Minibinder design against an Mrr restriction endonuclease domain

The target was a type IV restriction endonuclease Mrr domain-containing protein from Pseudomonadota, possibly a single domain of it. Its site was a largely hydrophobic surface formed by strands, helices and adjoining loops. All structures and binding effects described here were computed, and none was measured.

Target sequence: MVLEQIDGVIELNGQIHLVEMKWLNSPVGMAEFTPHLYRLFSRTDAHGIFIATNGYTDAVMTECRNILNKKTMFLCSLHEFVMLLQRQGDLVEFLKRKSAAASIDKNPFLEILF

Starting binder sequence: MSEALKILFDLVEEEEPEDASFATLVKMAYGSYKILQNPNLTEKEVIEIFKKGKELAKANKEQFEKVIKQ

Predicted structure:
Amino acid sequence: MVLEQIDGVIELNGQIHLVEMKWLNSPVGMAEFTPHLYRLFSRTDAHGIFIATNGYTDAVMTECRNILNKKTMFLCSLHEFVMLLQRQGDLVEFLKRKSAAASIDKNPFLEILF
Amino acid sequence: MSEALKILFDLVEEEEPEDASFATLVKMAYGSYKILQNPNLTEKEVIEIFKKGKELAKANKEQFEKVIKQ
Repeated sequence: MVLEQIDGVIELNGQIHLVEMKWLNSPVGMAEFTPHLYRLFSRTDAHGIFIATNGYTDAVMTECRNILNKKTMFLCSLHEFVMLLQRQGDLVEFLKRKSAAASIDKNPFLEILF
Repeated sequence: MSEALKILFDLVEEEEPEDASFATLVKMAYGSYKILQNPNLTEKEVIEIFKKGKELAKANKEQFEKVIKQ
């Protein structure tokens, strides 16, 4: 098993989320991002969540914004995710706020720190 | 990849992916976050971080189970 990447599926409030977490020394680029998009678009009812240790390139951020009219997805930093867990923050509220920022405000990068 | 991260990855892999994917994600996220903050951790310190990651996964499990039932 290569643990430099985790691919997962979780269901919260009846909504399927395809989750990918990558441990890269550099920002996530299109080469690393595109396979996740392919899996996301292969499912009609899935939302996307990407978690990266070292951020994302401008190309990835632009592409993520461009796809929001067809799919809801958002990007997380490792810091953001760990803070949520350590503070046992409201996961439903976290997902709701991240998803609303992505779908309504076209901001899939909003960082939410509880 | 640092030696501390290799130790963490080995510990997580050793427990097998029979854990829910969320629990594995929590252990990896917490562990790697702590190690990235201090890359000179000893093996003993990495083991303690791994154990705390397991506790963190348990602490969040009830909230997730409650949400899924909604």

The 70-residue binder lay against the site mainly through its second and third helices. Each trial was compared with the baseline, the best design up to that point.

The first trial, Ser21Gly in helix 2, left predicted binding unchanged. Serine had only grazed target Val9, and glycine made no lasting contact, so there was apparently little to lose. Serine was kept.

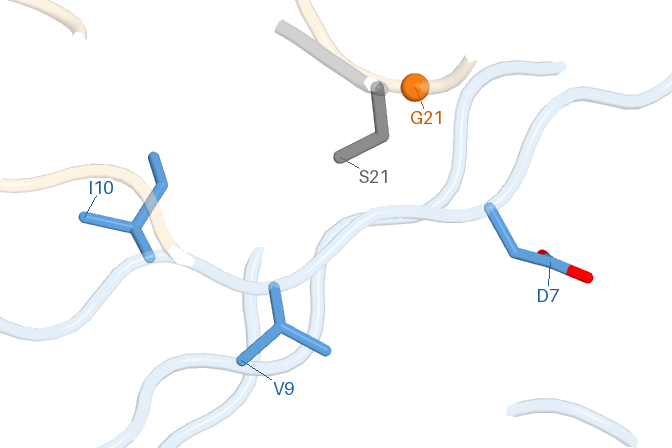
Ser21Gly near target Asp7, Val9 and Ile10, with the old side chain gray, the new one orange and target residues blue. Here and below, any dashes link polar atoms that lie close in one sampled model; some don't hold up in repeat predictions, and the text doesn't count them.

Ala29Leu, also in helix 2, was predicted to destabilize the complex and was dropped. Alanine sat against target Met21 and Phe81, whereas leucine met Trp23 and Leu78 instead. The larger side chain probably could not fit the space the methyl group occupied.

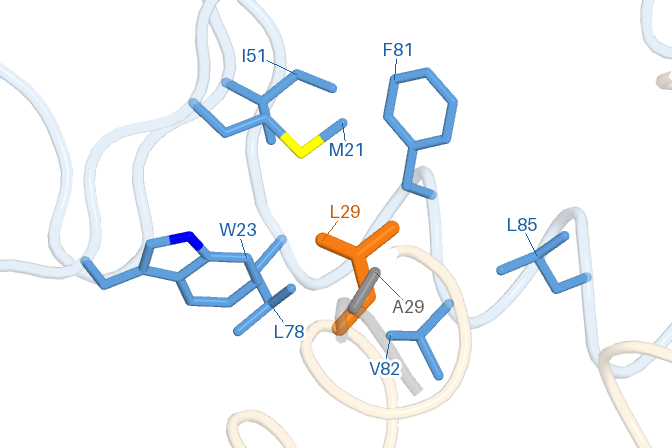
Ala29Leu among target Met21, Trp23, Leu78 and Phe81.

Asn60Asp in helix 3 was predicted to be severely damaging and was rejected. Asparagine had rested against target Leu85 and hydrogen-bonded to its backbone, but with aspartate the binder could not be placed reliably. An amide can donate a hydrogen bond to a backbone carbonyl and a carboxylate cannot, which may explain the loss.

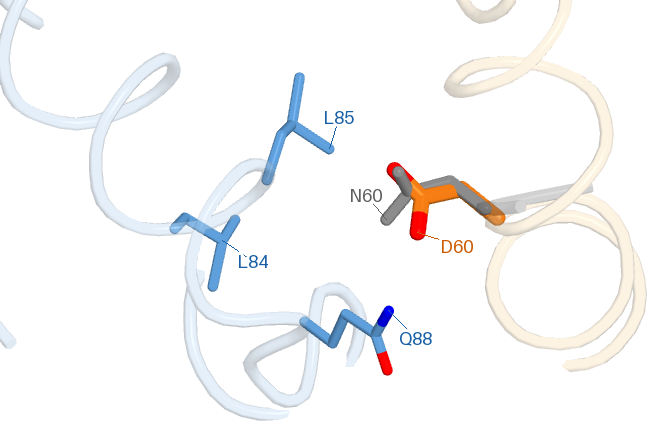
Asn60Asp beside target Leu84, Leu85 and Gln88.

Leu56Met and Phe64Trp, paired in helix 3, were predicted to be tolerated, with no gain. Methionine kept leucine's contacts with target Leu85 and Gln86, and tryptophan reached Ile10 as well as Leu91. Binder Tyr30, however, lost touch with target Gln86. The baseline stood.

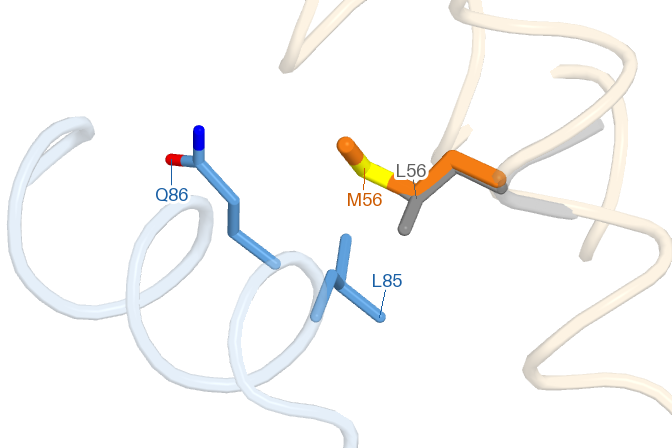
Leu56Met against target Leu85 and Gln86.

With Ser21Glu, predicted binding was improved. Glutamate, like serine, only brushed target Val9, so its own contacts did not explain the result. Farther away, binder Ala59 gained a contact with target Gln88. This design became the baseline.

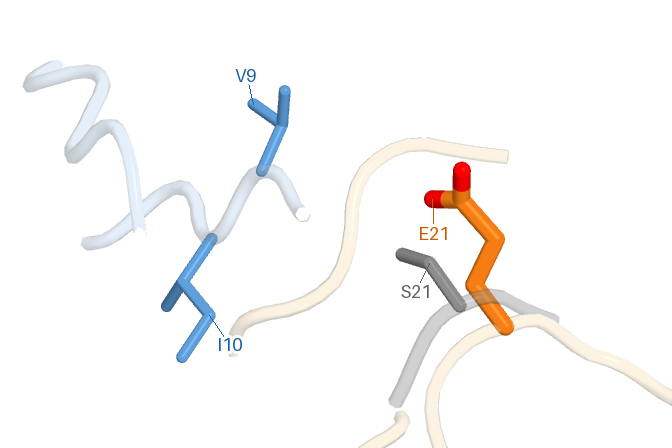
Ser21Glu near target Val9 and Ile10.

Phe9Trp in helix 1, combined with Met28Glu in helix 2, was computed to be unfavorable. Residue 9 shifted from target Glu4 to Ile6 and Trp23, the same residues that position 28 touched before and after. A charge against these nonpolar groups may have been costly, or the tryptophan may have crowded them. Neither mutation was kept.

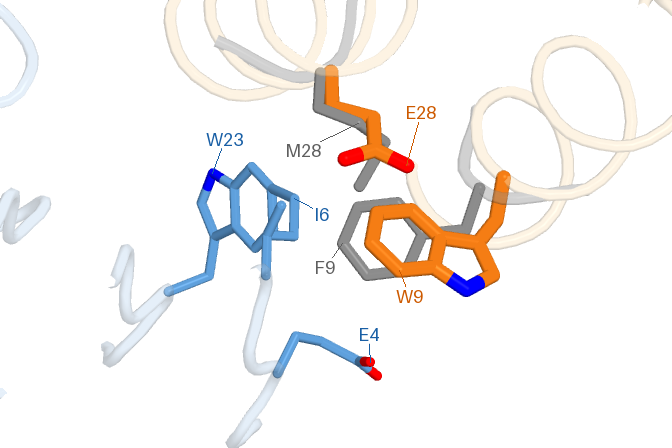
Met28Glu and Phe9Trp with target Glu4, Ile6 and Trp23.

Met1Arg at the binder's N terminus, together with Tyr33Met in helix 2, greatly reduced predicted binding and was discarded. The model found no dependable arrangement for the complex. Binder Met1 had only skimmed target Glu4, while Tyr33 had covered target Leu78, His79, Val82 and Met83 and hydrogen-bonded to His79. Losing the tyrosine was the likelier cause, although the pair did not isolate it.

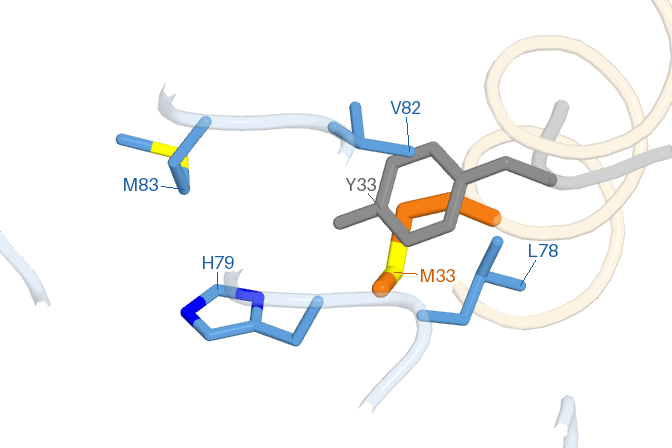
Tyr33Met facing target Leu78, His79, Val82 and Met83.

Val67Ile, late in helix 3, made no appreciable difference to predicted binding. Isoleucine kept valine's contacts with target Ile10 and Leu91 and the backbone-to-backbone hydrogen bond with Glu11, though it no longer touched Leu12. Valine stayed in the baseline.

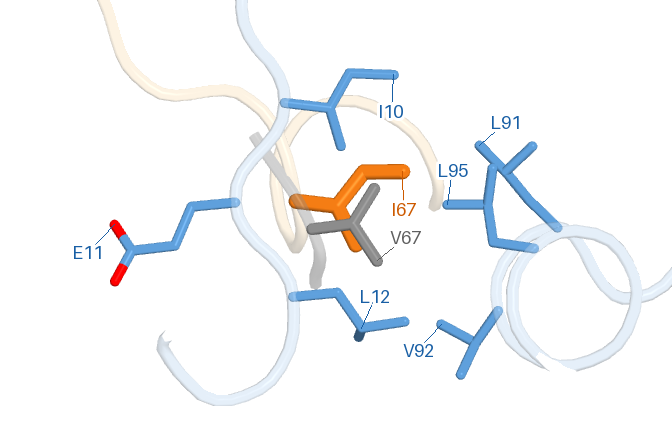
Val67Ile near target Ile10, Glu11, Leu12 and Leu91.

Met28Ile with Gln63Ser was inferior by the score and was not adopted. Isoleucine still met target Ile6 and Trp23. In helix 3, glutamine had lain along target Asp90 and Leu91 and hydrogen-bonded to the backbone of Gly89 and Leu91, which serine scarcely reached. The shorter side chain was a plausible cause, though a cost from isoleucine could not be excluded.

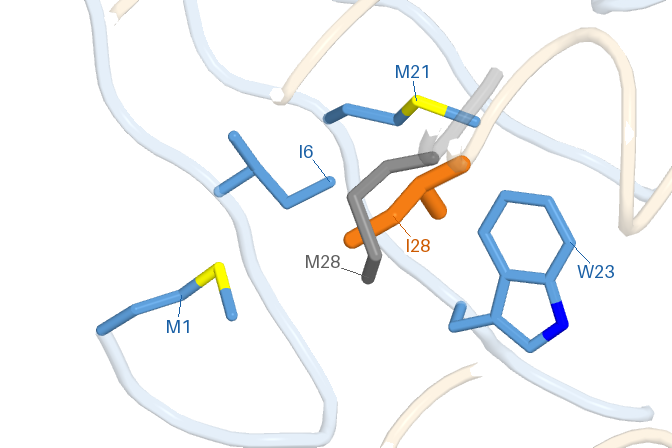
Met28Ile with target Met1, Ile6, Met21 and Trp23.

Tyr33Leu was predicted to destabilize the complex strongly and was rejected. Leucine retained contact with target Leu78, His79 and Val82, but lost Met83 and the hydrogen bond to His79. Along with the earlier methionine variant, this suggested that hydrophobicity alone could not replace the reach and hydroxyl of tyrosine.

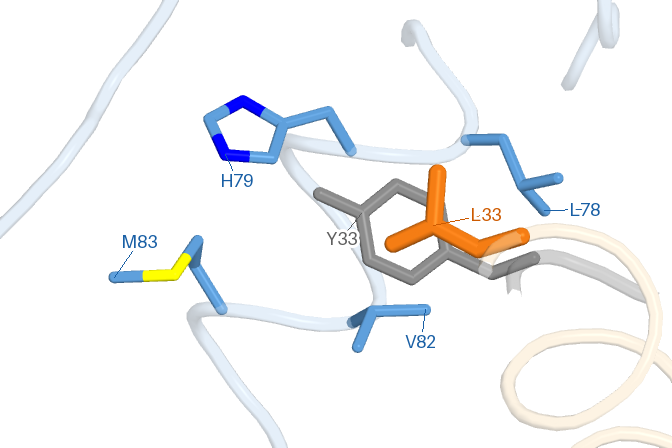
Tyr33Leu against target Leu78, His79, Val82 and Met83.

Val67Leu left predicted binding about the same. Leucine preserved valine's contacts with target Ile10, Leu12 and Leu91 and the backbone bond with Glu11, and it added Leu95. The extra contact did not translate into a better design, and valine remained.

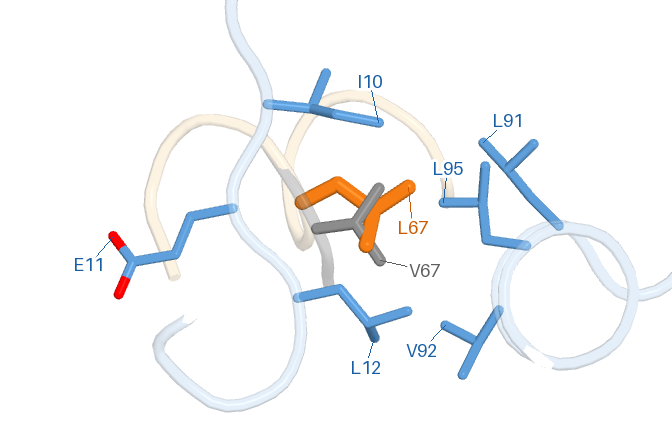
Val67Leu among target Ile10, Glu11, Leu12, Leu91 and Leu95.

Phe64Ile with Lys69Pro was computed to be favorable. Phenylalanine had leaned on target Leu85 and Leu91, while isoleucine only glanced off Leu91. In the binder's C-terminal loop, lysine's faint contacts gave way to a proline seated against target Val9, Ile10 and Glu11. Binder Met1, Phe9 and Phe22 gained contacts with target Glu4, Leu3 and Ile10, respectively, and binder Val67 lost target Leu91. The rigid proline may have settled the tail against the strand, but neither mutation was tested alone. Both entered the baseline.

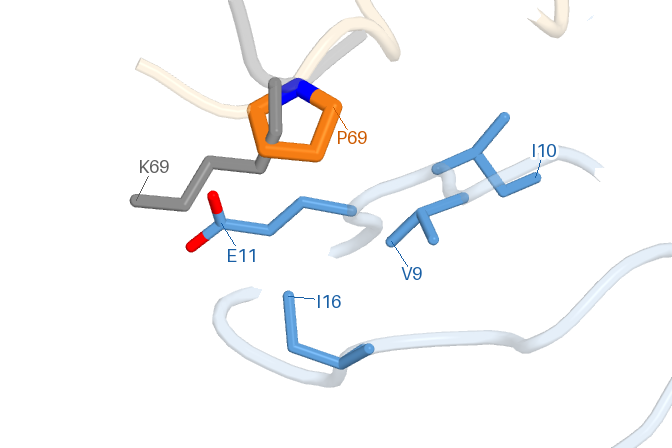
Lys69Pro along target Val9, Ile10, Glu11 and Ile16.

Gln63His with Pro69Arg was far inferior by the score. Histidine hydrogen-bonded to the backbone of target Gly89, but gave up glutamine's packing against Asp90 and Leu91 and its bond to the Leu91 backbone. Arginine made only weak contact with target Val9, Glu11 and Ile16, and binder Ala59 and Asn60 parted from target Gln88. Either substitution could have loosened this end of the interface, and both were dropped.

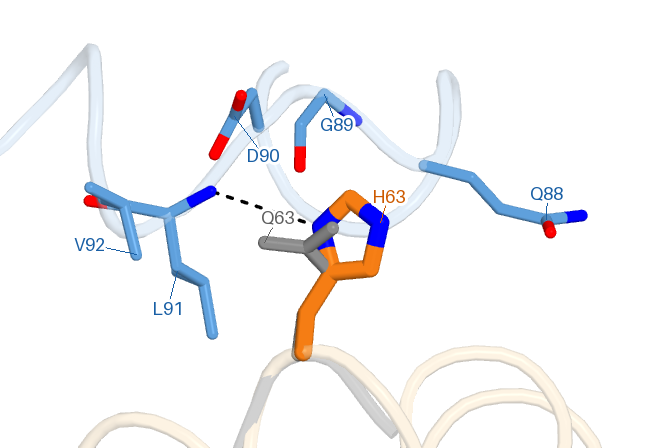
Gln63His beside target Gly89, Asp90 and Leu91.

Predicted binding was reduced by Phe9Val with Val67Asn. Phenylalanine had spanned target Met1, Leu3 and Trp23, and valine reached only Leu3. Asparagine held no stable contact, losing target Ile10 and the backbone bond with Glu11. Some contacts formed elsewhere, including a hydrogen bond from binder Glu21 to the target Val9 backbone, but they apparently did not offset the lost nonpolar packing. The baseline was retained.

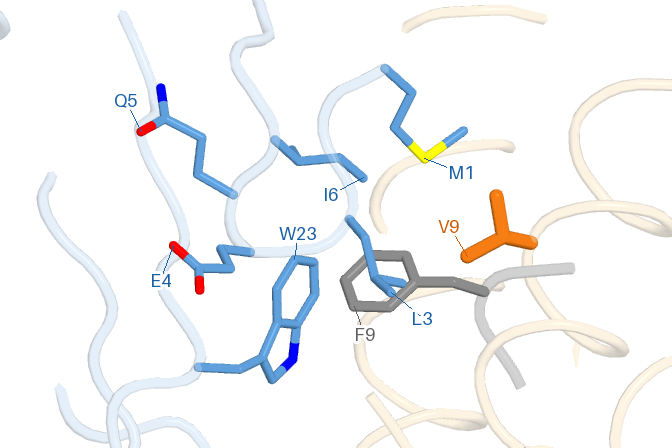
Phe9Val with target Met1, Leu3 and Trp23.

Glu21Gly with Val67Leu was predicted to be advantageous and became the baseline. Glutamate had by then been resting against target Asp7, and glycine only lightly touched Ile6, Asp7 and Gly8. Leucine kept target Ile10 and the Glu11 backbone bond while adding Leu91, Val92 and Leu95. Binder Gln63 gained a hydrogen bond to the target Val92 backbone, and binder Phe22 and Pro69 reached target Val19 and Ile16, respectively. Gly21 and Leu67 had each been neutral in earlier designs, so the gain may have depended on their combination or on the intervening mutations.

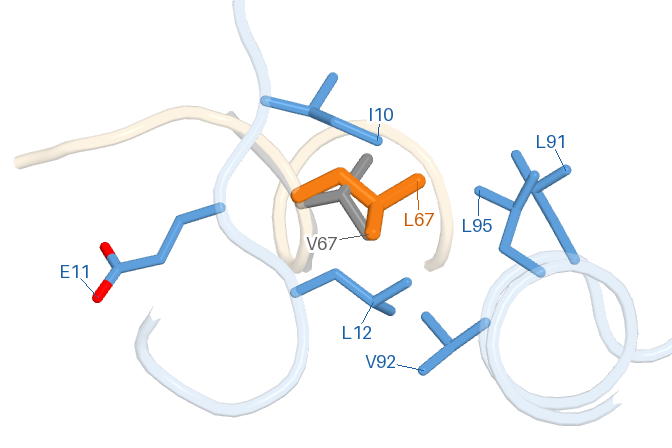
Val67Leu within reach of target Ile10, Glu11, Leu91, Val92 and Leu95.

Ser2Glu, in the binder's N-terminal loop, was predicted to be damaging and was not kept. Serine had no persistent partner, and glutamate touched target Met1. Binder Thr24 gained target Ile6, but binder Phe9 lost target Trp23, so a slight shift of helix 1 may have outweighed the new contacts.

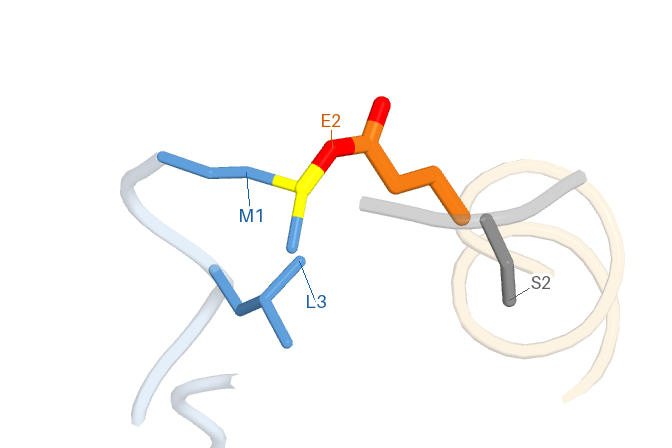
Ser2Glu near target Met1 and Leu3.

Leu5Ile in helix 1 and Thr24Lys in helix 2 were together predicted to be tolerated, without benefit. Residue 5 still lay against target Trp23, and residue 24 remained at the fringe of target Ile6. The baseline did not change.

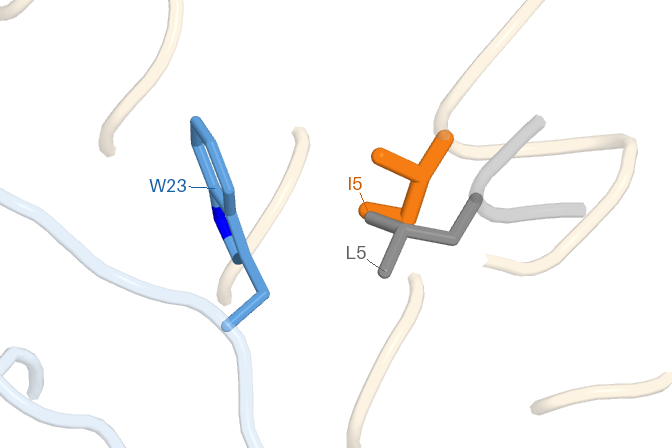
Leu5Ile next to target Trp23.

Ser2Glu with Asn60Met was computed to be highly unfavorable and was rejected. Glutamate found no steady partner this time. Methionine touched target Leu85, Gln88 and Leu91 but lacked asparagine's hydrogen bond to the Leu85 backbone, and binder Phe9 and Met28 both lost target Trp23. The drop exceeded that for Ser2Glu alone, pointing to an added cost from Asn60Met. As with aspartate, the missing hydrogen-bond donor was a likely reason.

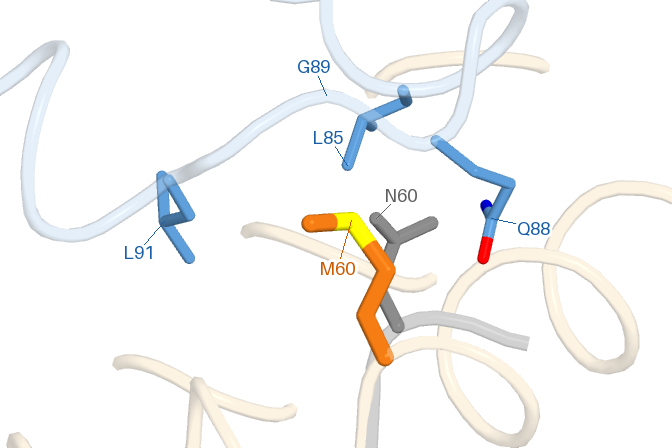
Asn60Met against target Leu85, Gln88, Gly89 and Leu91.

The best design overall came from the Glu21Gly and Val67Leu trial, and differed from the start by Ser21Gly, Phe64Ile, Val67Leu and Lys69Pro. Its predicted binding was greatly improved over the start, and its interface was modelled with confidence.

Final binder sequence: MSEALKILFDLVEEEEPEDAGFATLVKMAYGSYKILQNPNLTEKEVIEIFKKGKELAKANKEQIEKLIPQ

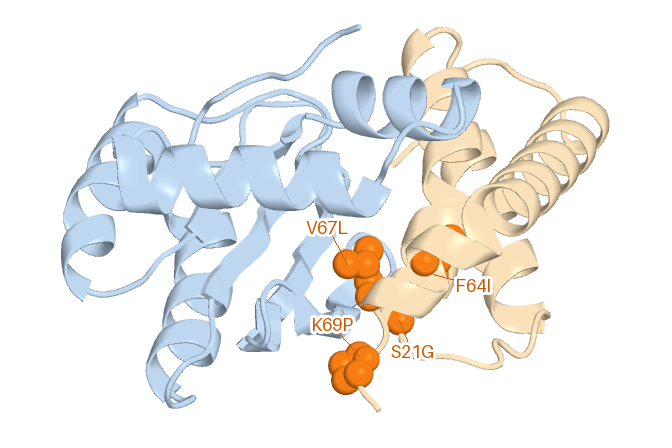
The final complex, with the target pale blue, the binder pale orange and side chains that differ from the start as orange spheres.

For this target, the predictions favored a hydrophobic binder face held by a few well-placed polar groups. The clearest preferences were for Tyr33, covering the target helix around His79, and Asn60, bonded to the target Leu85 backbone. Aliphatic replacements at position 33, and acidic or nonpolar ones at position 60, accompanied large predicted losses. Position 29 favored a small side chain near target Phe81. Paired mutations gave less direct support for Gln63 along the target backbone at Leu91 and Val92, and for Phe9 and Met28 against target Ile6 and Trp23.

Toward the C terminus, the predictions favored an aliphatic residue at position 67, between target Ile10 and Leu91. The best design combined leucine there with Ile64 and with Pro69 against the target strand, while the preference at position 21 appeared to depend on context. The predictions argued against glutamate at position 2 and, more tentatively, against charged or polar residues at positions 28 and 67. They also discouraged trading the hydrogen bonds of Tyr33 or Asn60 for nonpolar contact alone.